# Side-chain replacements in a minibinder against DNA primase

The target sequence came from an alphaproteobacterial DNA primase: MTQSCASTLTRSLLGPDIFGAVNAAALPRLETLCRTWAPGGVTRGAEYLALNPTRNDRSIGSFCVNLRTGRWADFATGDAGGDPIALYAYLHGLKQIDAARRLALELGVAT

The starting design was a 91-residue helical minibinder: SEEERPLRGLSRADRERMRDVIQEMLKELEEERERMRREGGSDEDIREAEELMRRLRELLRLLEEGKITKAKLREFRRVIKEYVEFFERVQ

All structures and effects on binding here are computed predictions, plausible but not measured.

The target's site consisted of strands and adjoining loops. It offered nonpolar surface at Val42, Leu49, Cys64 and Phe75, with charges at Arg44, Glu47 and Arg71.

The binder approached with two helices. On helix 1, Arg17 formed a salt bridge with target Glu47, Met18 and Val21 met target Phe75, and Glu24 and Glu28 lay against the loop around target Gly45. Helix 3, from Phe76 to Phe87, ran past target Phe75, Gly61, Leu49 and Arg44.

## Design 1: Asp20 to Glu

The first design put glutamate in place of Asp20, a helix 1 residue without a lasting target contact. Against the start, it likely won on binding by a wide margin, and it became the current lead.

Glu20 formed a salt bridge with target Arg71 and a hydrogen bond with Asn66. The extra methylene probably helped it reach them, outweighing repulsion from target Glu47.

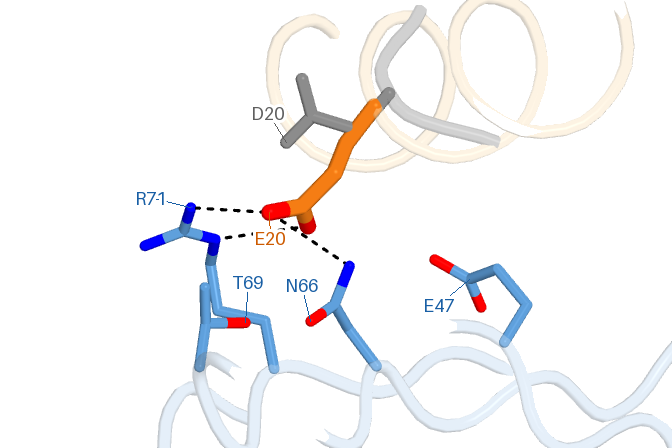
Glutamate (orange) in place of Asp20 (gray), with target Glu47, Asn66, Thr69 and Arg71 (blue). Throughout, dashed lines are the polar contacts of just the one model drawn; some don't hold up in repeat predictions, and the text doesn't count them.

## Design 2: Arg17 to Tyr

Tyrosine went in place of Arg17, which had paired with target Glu47 and hydrogen-bonded to the Cys64 backbone. The predicted result of taking it on was a loss of binding.

Tyr17 touched more of the target, including Ala73 and Phe75, and hydrogen-bonded to Glu47. These contacts did not readily explain the loss, though binder Glu20 and Glu24 each gave up some packing.

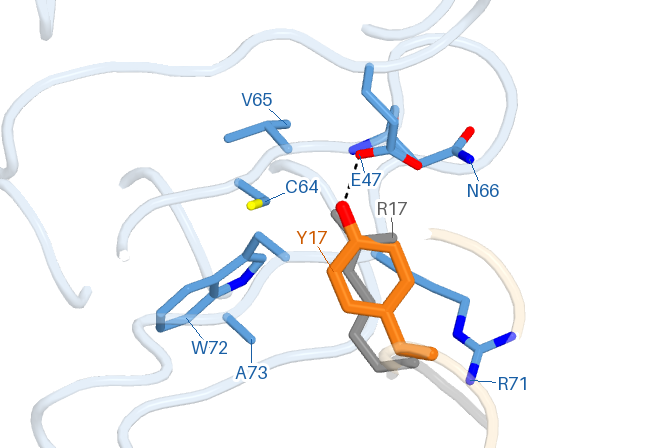
Tyrosine in place of Arg17, beside target Glu47, Cys64, Asn66 and Trp72.

## Design 3: Asp14 to Phe, Glu28 to Gln

Helix 1 received phenylalanine in place of Asp14, which had grazed target Ala80, and glutamine in place of Glu28, a salt-bridge partner of target Arg44. Together they shifted predicted binding favorably, and both were carried forward.

Phe14 settled against target Phe75 and Gly78, while Gln28 kept its packing without the salt bridge. Covering nonpolar surface plausibly helped, but neither replacement was tested alone.

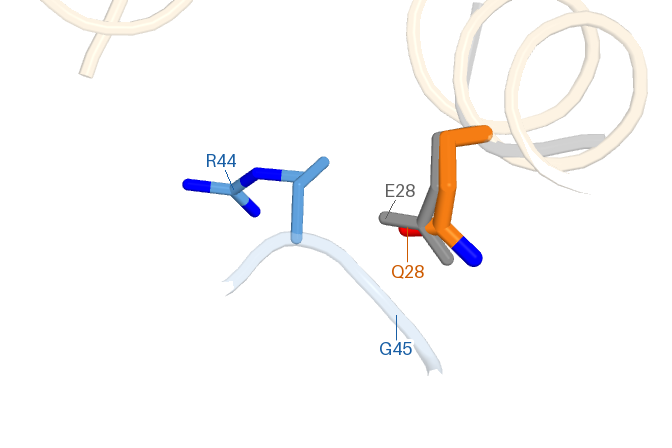
Glutamine in place of Glu28, with target Arg44 and Gly45.

## Design 4: Glu24 to Leu, Ile80 to Trp, Phe87 to Gln

This design had leucine in place of Glu24, tryptophan in place of Ile80 and glutamine in place of Phe87. The originals had touched target Gly45 through Glu47, Gly61 and Arg44, respectively. In the prediction, the combination seemed to hurt binding badly.

Trp80 reached target Leu49, but Leu24 lost the hydrogen bond to the target's Ala46 backbone and Gln87 let go of Arg44. Either loss, or tryptophan's bulk, could have been responsible.

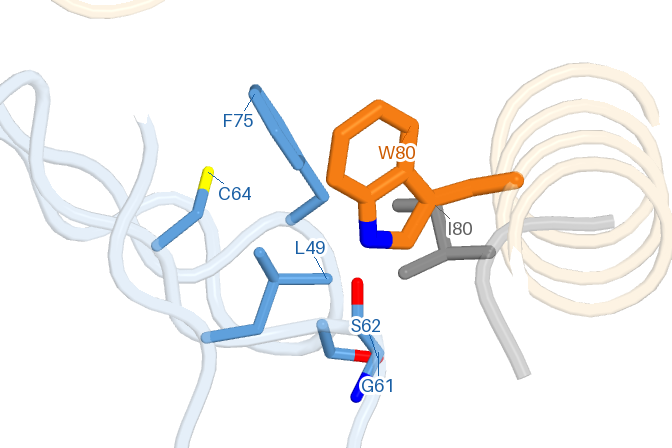
Tryptophan in place of Ile80, near target Leu49, Gly61 and Phe75.

## Design 5: Glu20 to Asp, Gln28 to Glu, Glu88 to Lys

Aspartate returned in place of Glu20, by target Arg71, and glutamate in place of Gln28, by target Arg44. Lysine went in place of Glu88, which had brushed target Val42. Against the current lead, the set likely tied on binding and was not kept.

Both restored acids formed salt bridges with those arginines. Aspartate could therefore reach target Arg71 here, suggesting that the pairing mattered more than side-chain length.

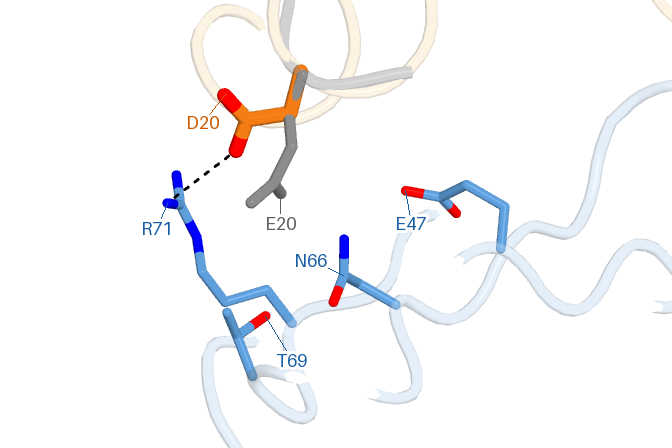
Aspartate in place of Glu20, with target Glu47, Asn66 and Arg71.

## Design 6: Glu20 to Trp, Arg77 to Lys, Phe87 to Val

Next came tryptophan in place of Glu20, lysine in place of Arg77 and valine in place of Phe87. Their predecessors had engaged target Arg71, the Gly61 and Phe75 loops, and Arg44. Adopting all three was predicted to bring a large loss of binding.

The binder could not be reliably positioned on the target, so no contacts were available to explain the result.

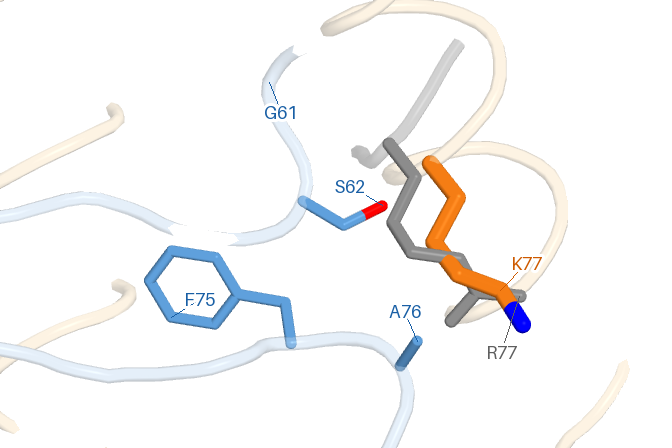
Lysine in place of Arg77, with target Gly61, Ser62, Phe75 and Ala76.

## Design 7: Arg17 to Phe

Phenylalanine was tried in place of Arg17, which had bonded to target Glu47 and the backbones of Cys64 and Arg71. Placed in the current lead, it left predicted binding about where it was, and arginine stayed.

The ring lay against target Cys64, Trp72, Phe75 and their neighbors, perhaps offsetting the lost polar bonds. Tyrosine's poorer showing may have reflected its hydroxyl or the earlier background.

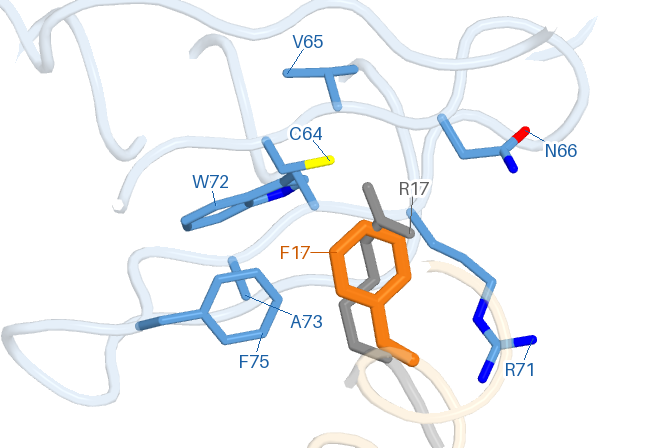
Phenylalanine in place of Arg17, among target Cys64, Asn66, Trp72 and Phe75.

## Design 8: Glu20 to Asn, Phe76 to Tyr, Phe87 to Leu

The replacements were asparagine in place of Glu20, tyrosine in place of Phe76 and leucine in place of Phe87, at contacts with target Arg71, Phe75 and Arg44, respectively. As modelled, they seemed to hurt binding greatly.

Tyr76 and Leu87 kept their partners, but neutral Asn20 only skimmed target Arg71, and binder Arg77 left the target's Gly61 loop. The missing salt bridge was one plausible cause.

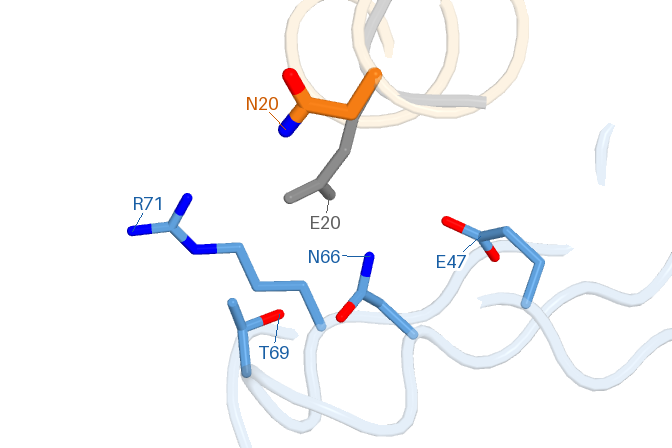
Asparagine in place of Glu20, near target Asn66, Thr69 and Arg71.

## Design 9: Met18 to Gln, Val84 to Glu, Phe87 to Arg

Glutamine went in place of Met18, glutamate in place of Val84 and arginine in place of Phe87. The old residues had rested on target Phe75, the Val42 and Leu49 patch, and Arg44. Against the current lead, this design likely lost heavily on binding.

No dependable bound arrangement emerged. An acid on a nonpolar patch and a positive charge beside target Arg44 could both have been costly.

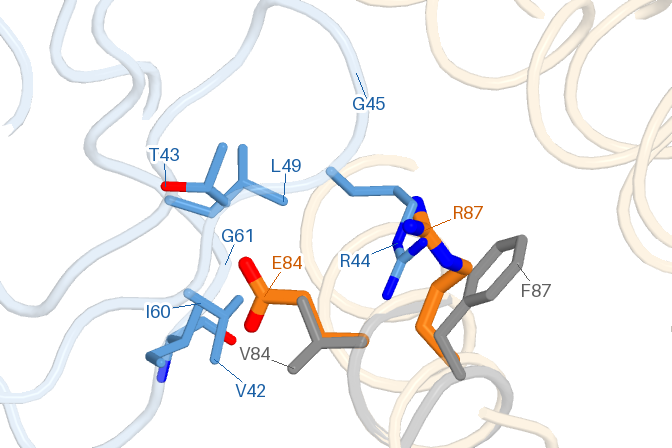
Glutamate in place of Val84 and arginine in place of Phe87, overlaid on the earlier design's pose, with target Val42, Arg44 and Leu49.

## Design 10: Glu20 to Lys, Ile80 to Ala, Phe87 to Val

This design carried lysine in place of Glu20, alanine in place of Ile80 and valine in place of Phe87, at contacts with target Arg71, Gly61 and Arg44. The expected result was a severe loss of binding.

The binder's placement was again uncertain. Lysine may have repelled target Arg71, and the smaller side chains may have left helix 3 poorly packed.

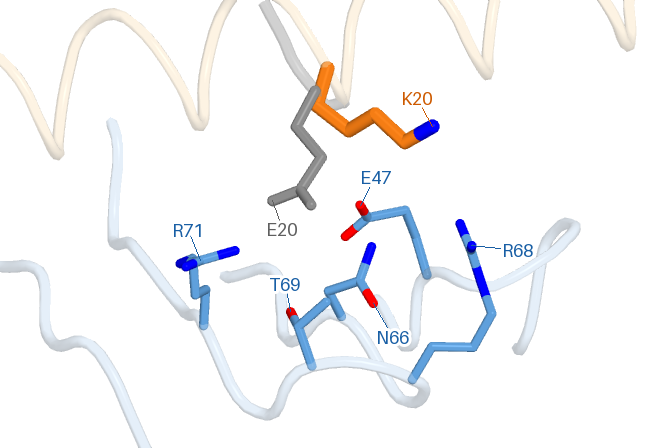
Lysine in place of Glu20, with target Glu47, Arg68 and Arg71.

## Design 11: Met18 to Val, Phe87 to Tyr

Valine stood in place of Met18, which had met target Phe75, and tyrosine in place of Phe87, which had met target Arg44. The pair left computed binding essentially unchanged and was not retained.

Both contacts survived. Valine remained nonpolar, and tyrosine presumably offered arginine the same flat face as phenylalanine.

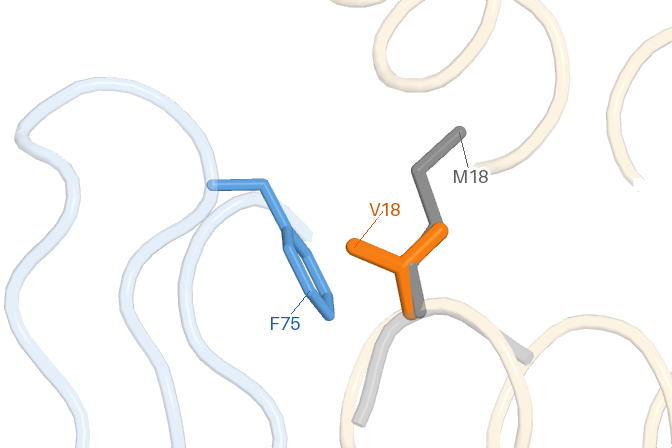
Valine in place of Met18, beside target Phe75.

## Design 12: Glu58 to Asp

On helix 2, aspartate went in place of Glu58, which had no regular partner on the target. It seemed binding-neutral in the prediction, and the current lead stood.

Asp58 found no partner either, so preserving the charge away from the interface probably changed little.

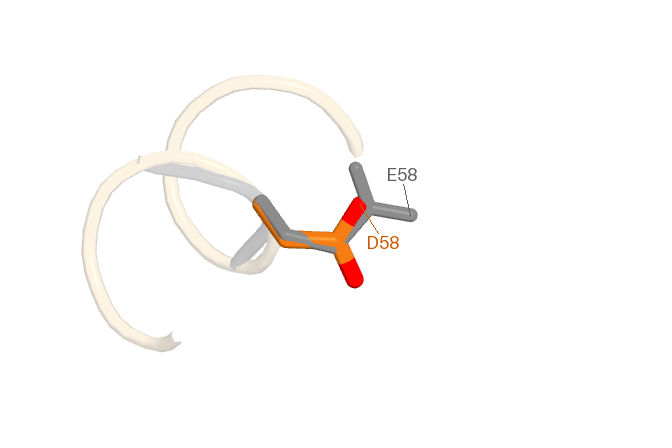
Aspartate in place of Glu58, with no target residue close enough to show.

## Design 13: Arg17 to Ser, Val84 to Phe, Phe87 to Trp

Here serine went in place of Arg17, phenylalanine in place of Val84 and tryptophan in place of Phe87. The originals' target partners had included Glu47, Leu49 and Arg44, respectively. Against the current lead, the trio likely lost on binding.

Ser17 touched only target Phe75, Phe84 kept only target Val42, and Trp87 stayed on target Arg44. Serine was perhaps too short, though the larger rings could also have fitted poorly.

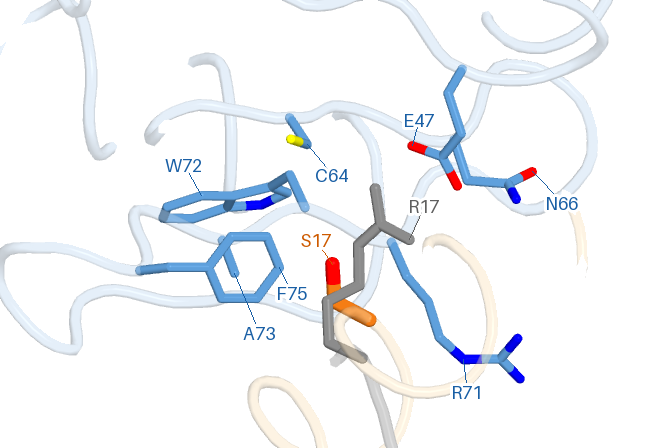
Serine in place of Arg17, with target Glu47, Arg71, Trp72 and Phe75.

## Design 14: Leu26 to Met

Methionine was put in place of Leu26, a helix 1 residue that had not consistently touched the target. Taking it on was predicted to make no real difference to binding, so leucine remained.

Met26 also stayed off the interface, which probably explained the tie.

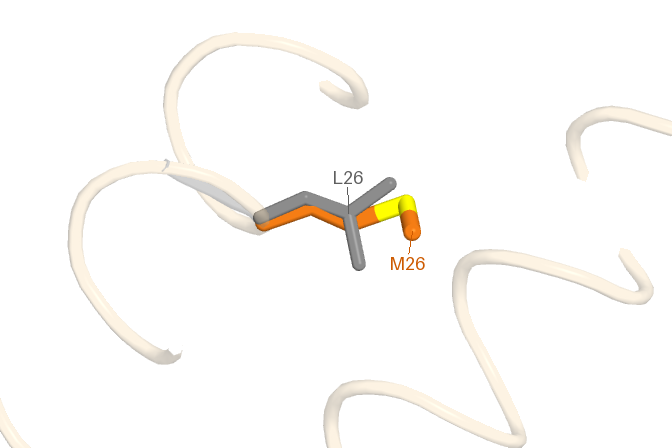
Methionine in place of Leu26, with no target residue near enough to draw.

## Design 15: Arg17 to Glu, Ile80 to Lys

Glutamate went in place of Arg17, the partner of target Glu47, and lysine in place of Ile80, which had covered target Gly61. In the current lead, they shifted modelled binding unfavorably.

Glu17 kept its packing but brought negative charge near target Glu47, while Lys80 lay against target Gly61 and Cys64. Repulsion and partial burial of a charge were both possible penalties.

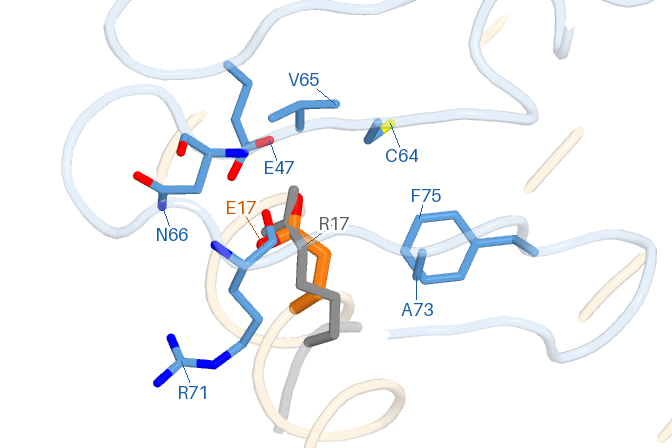
Glutamate in place of Arg17, near target Glu47, Cys64 and Arg71.

## Design 16: Arg17 to Gln, Val21 to Ser, Arg77 to Met

This design had glutamine in place of Arg17, serine in place of Val21 and methionine in place of Arg77. All three originals had touched target Phe75, and Arg17 had also paired with target Glu47. The set seemed binding-neutral as computed and was not adopted.

Gln17 preserved arginine's packing, Ser21 hydrogen-bonded to target Glu47, and Met77 stayed on target Phe75. Gains and losses may have balanced.

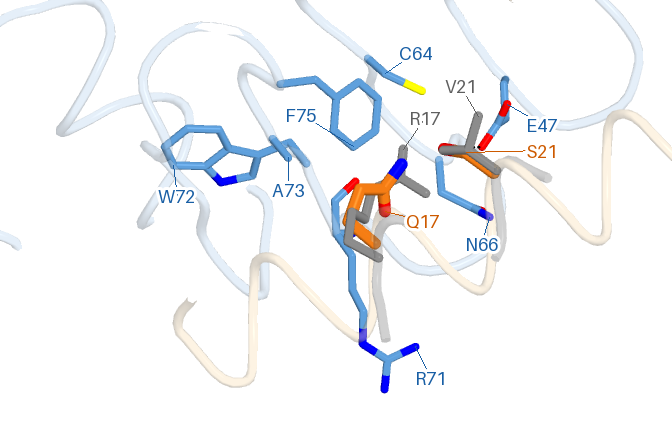
Glutamine in place of Arg17 and serine in place of Val21, with target Glu47, Cys64 and Phe75.

## Design 17: Arg77 to Ile

Isoleucine went in place of Arg77, which had touched target Gly61, Ser62, Phe75 and Ala76 and hydrogen-bonded to the Phe75 backbone. Against the current lead, it likely tied on binding, and arginine was kept.

Ile77 retained only the packing against target Phe75 and Ala76, suggesting that the charge and hydrogen bond were dispensable.

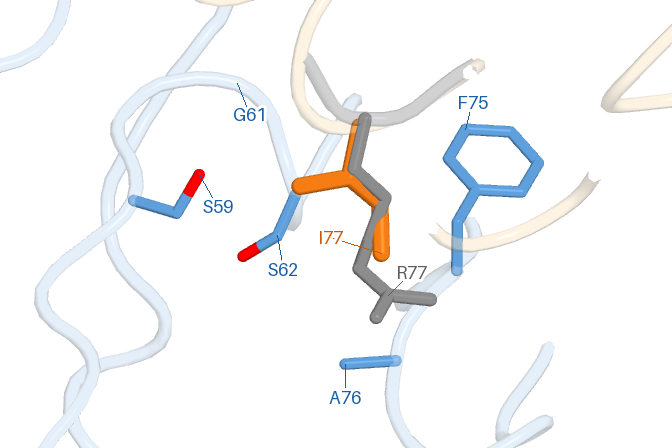
Isoleucine in place of Arg77, beside target Gly61, Ser62, Phe75 and Ala76.

## Design 18: Arg17 to Gln, Gln23 to Glu, Leu63 to His

Glutamine in place of Arg17, the partner of target Glu47, came with glutamate in place of Gln23 and histidine in place of Leu63, both off the interface. The predicted result was an improvement in binding, making this the current lead.

Gln17 hydrogen-bonded to target Glu47 and the Cys64 backbone, while binder Ala13 and Phe14 gained contact with target Ala80. That packing had also appeared in losing designs, and Glu23 and His63 might have acted indirectly, so the cause remained unresolved.

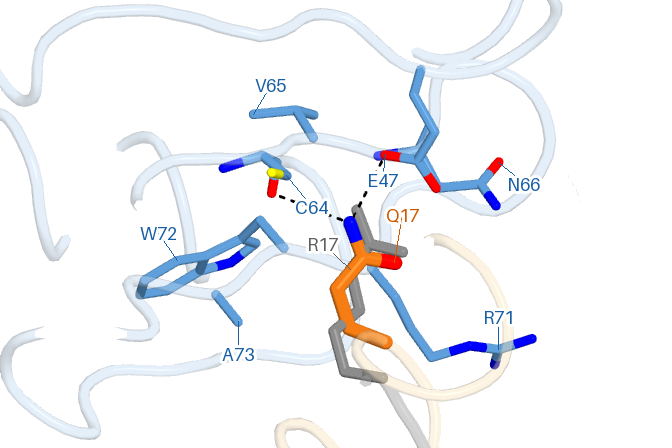
Glutamine in place of Arg17, with target Glu47, Cys64, Arg71 and Trp72.

## The final design

Design 18 was the best overall, with a confidently modelled interface and far better predicted binding than the start. It carried Phe14, Gln17, Glu20, Glu23, Gln28 and His63.

Its sequence was: SEEERPLRGLSRAFREQMREVIEEMLKQLEEERERMRREGGSDEDIREAEELMRRLRELLRLHEEGKITKAKLREFRRVIKEYVEFFERVQ

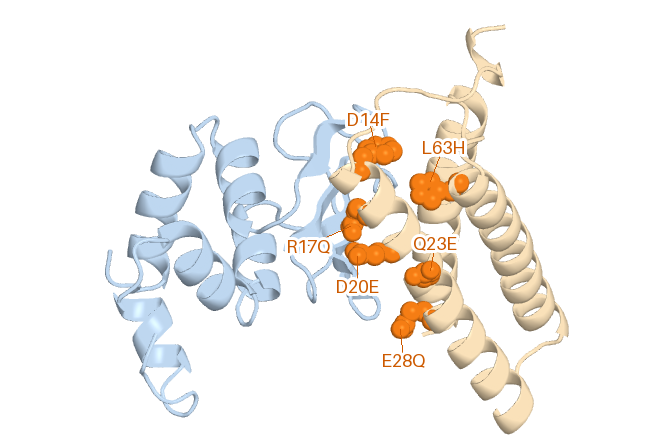
The final complex, with the target pale blue, the binder pale orange and side chains differing from the start as orange spheres.

## What this target wanted from a binder

On helix 1, the predictions favored an acid at position 20 paired with target Arg71, and glutamate there gave the only gain traced to a single replacement. Position 17 suited a side chain able to pack along target Arg71 to Ala73, such as glutamine, arginine or phenylalanine, although tyrosine fared worse. The best design also surrounded target Phe75 with nonpolar residues at binder positions 14, 18, 21, 76 and 80, and kept Glu24 bonded to the target backbone.

On helix 3, the predictions favored keeping Ile80 against target Gly61, Val84 against target Val42, and phenylalanine or tyrosine at position 87 against target Arg44. Position 77 tolerated nonpolar replacements.

They disfavored removing the acid at binder position 20, serine or glutamate at 17, charges at 80 or 84, and nonaromatic residues at 87. These warnings all came from combined replacements, so none was established independently.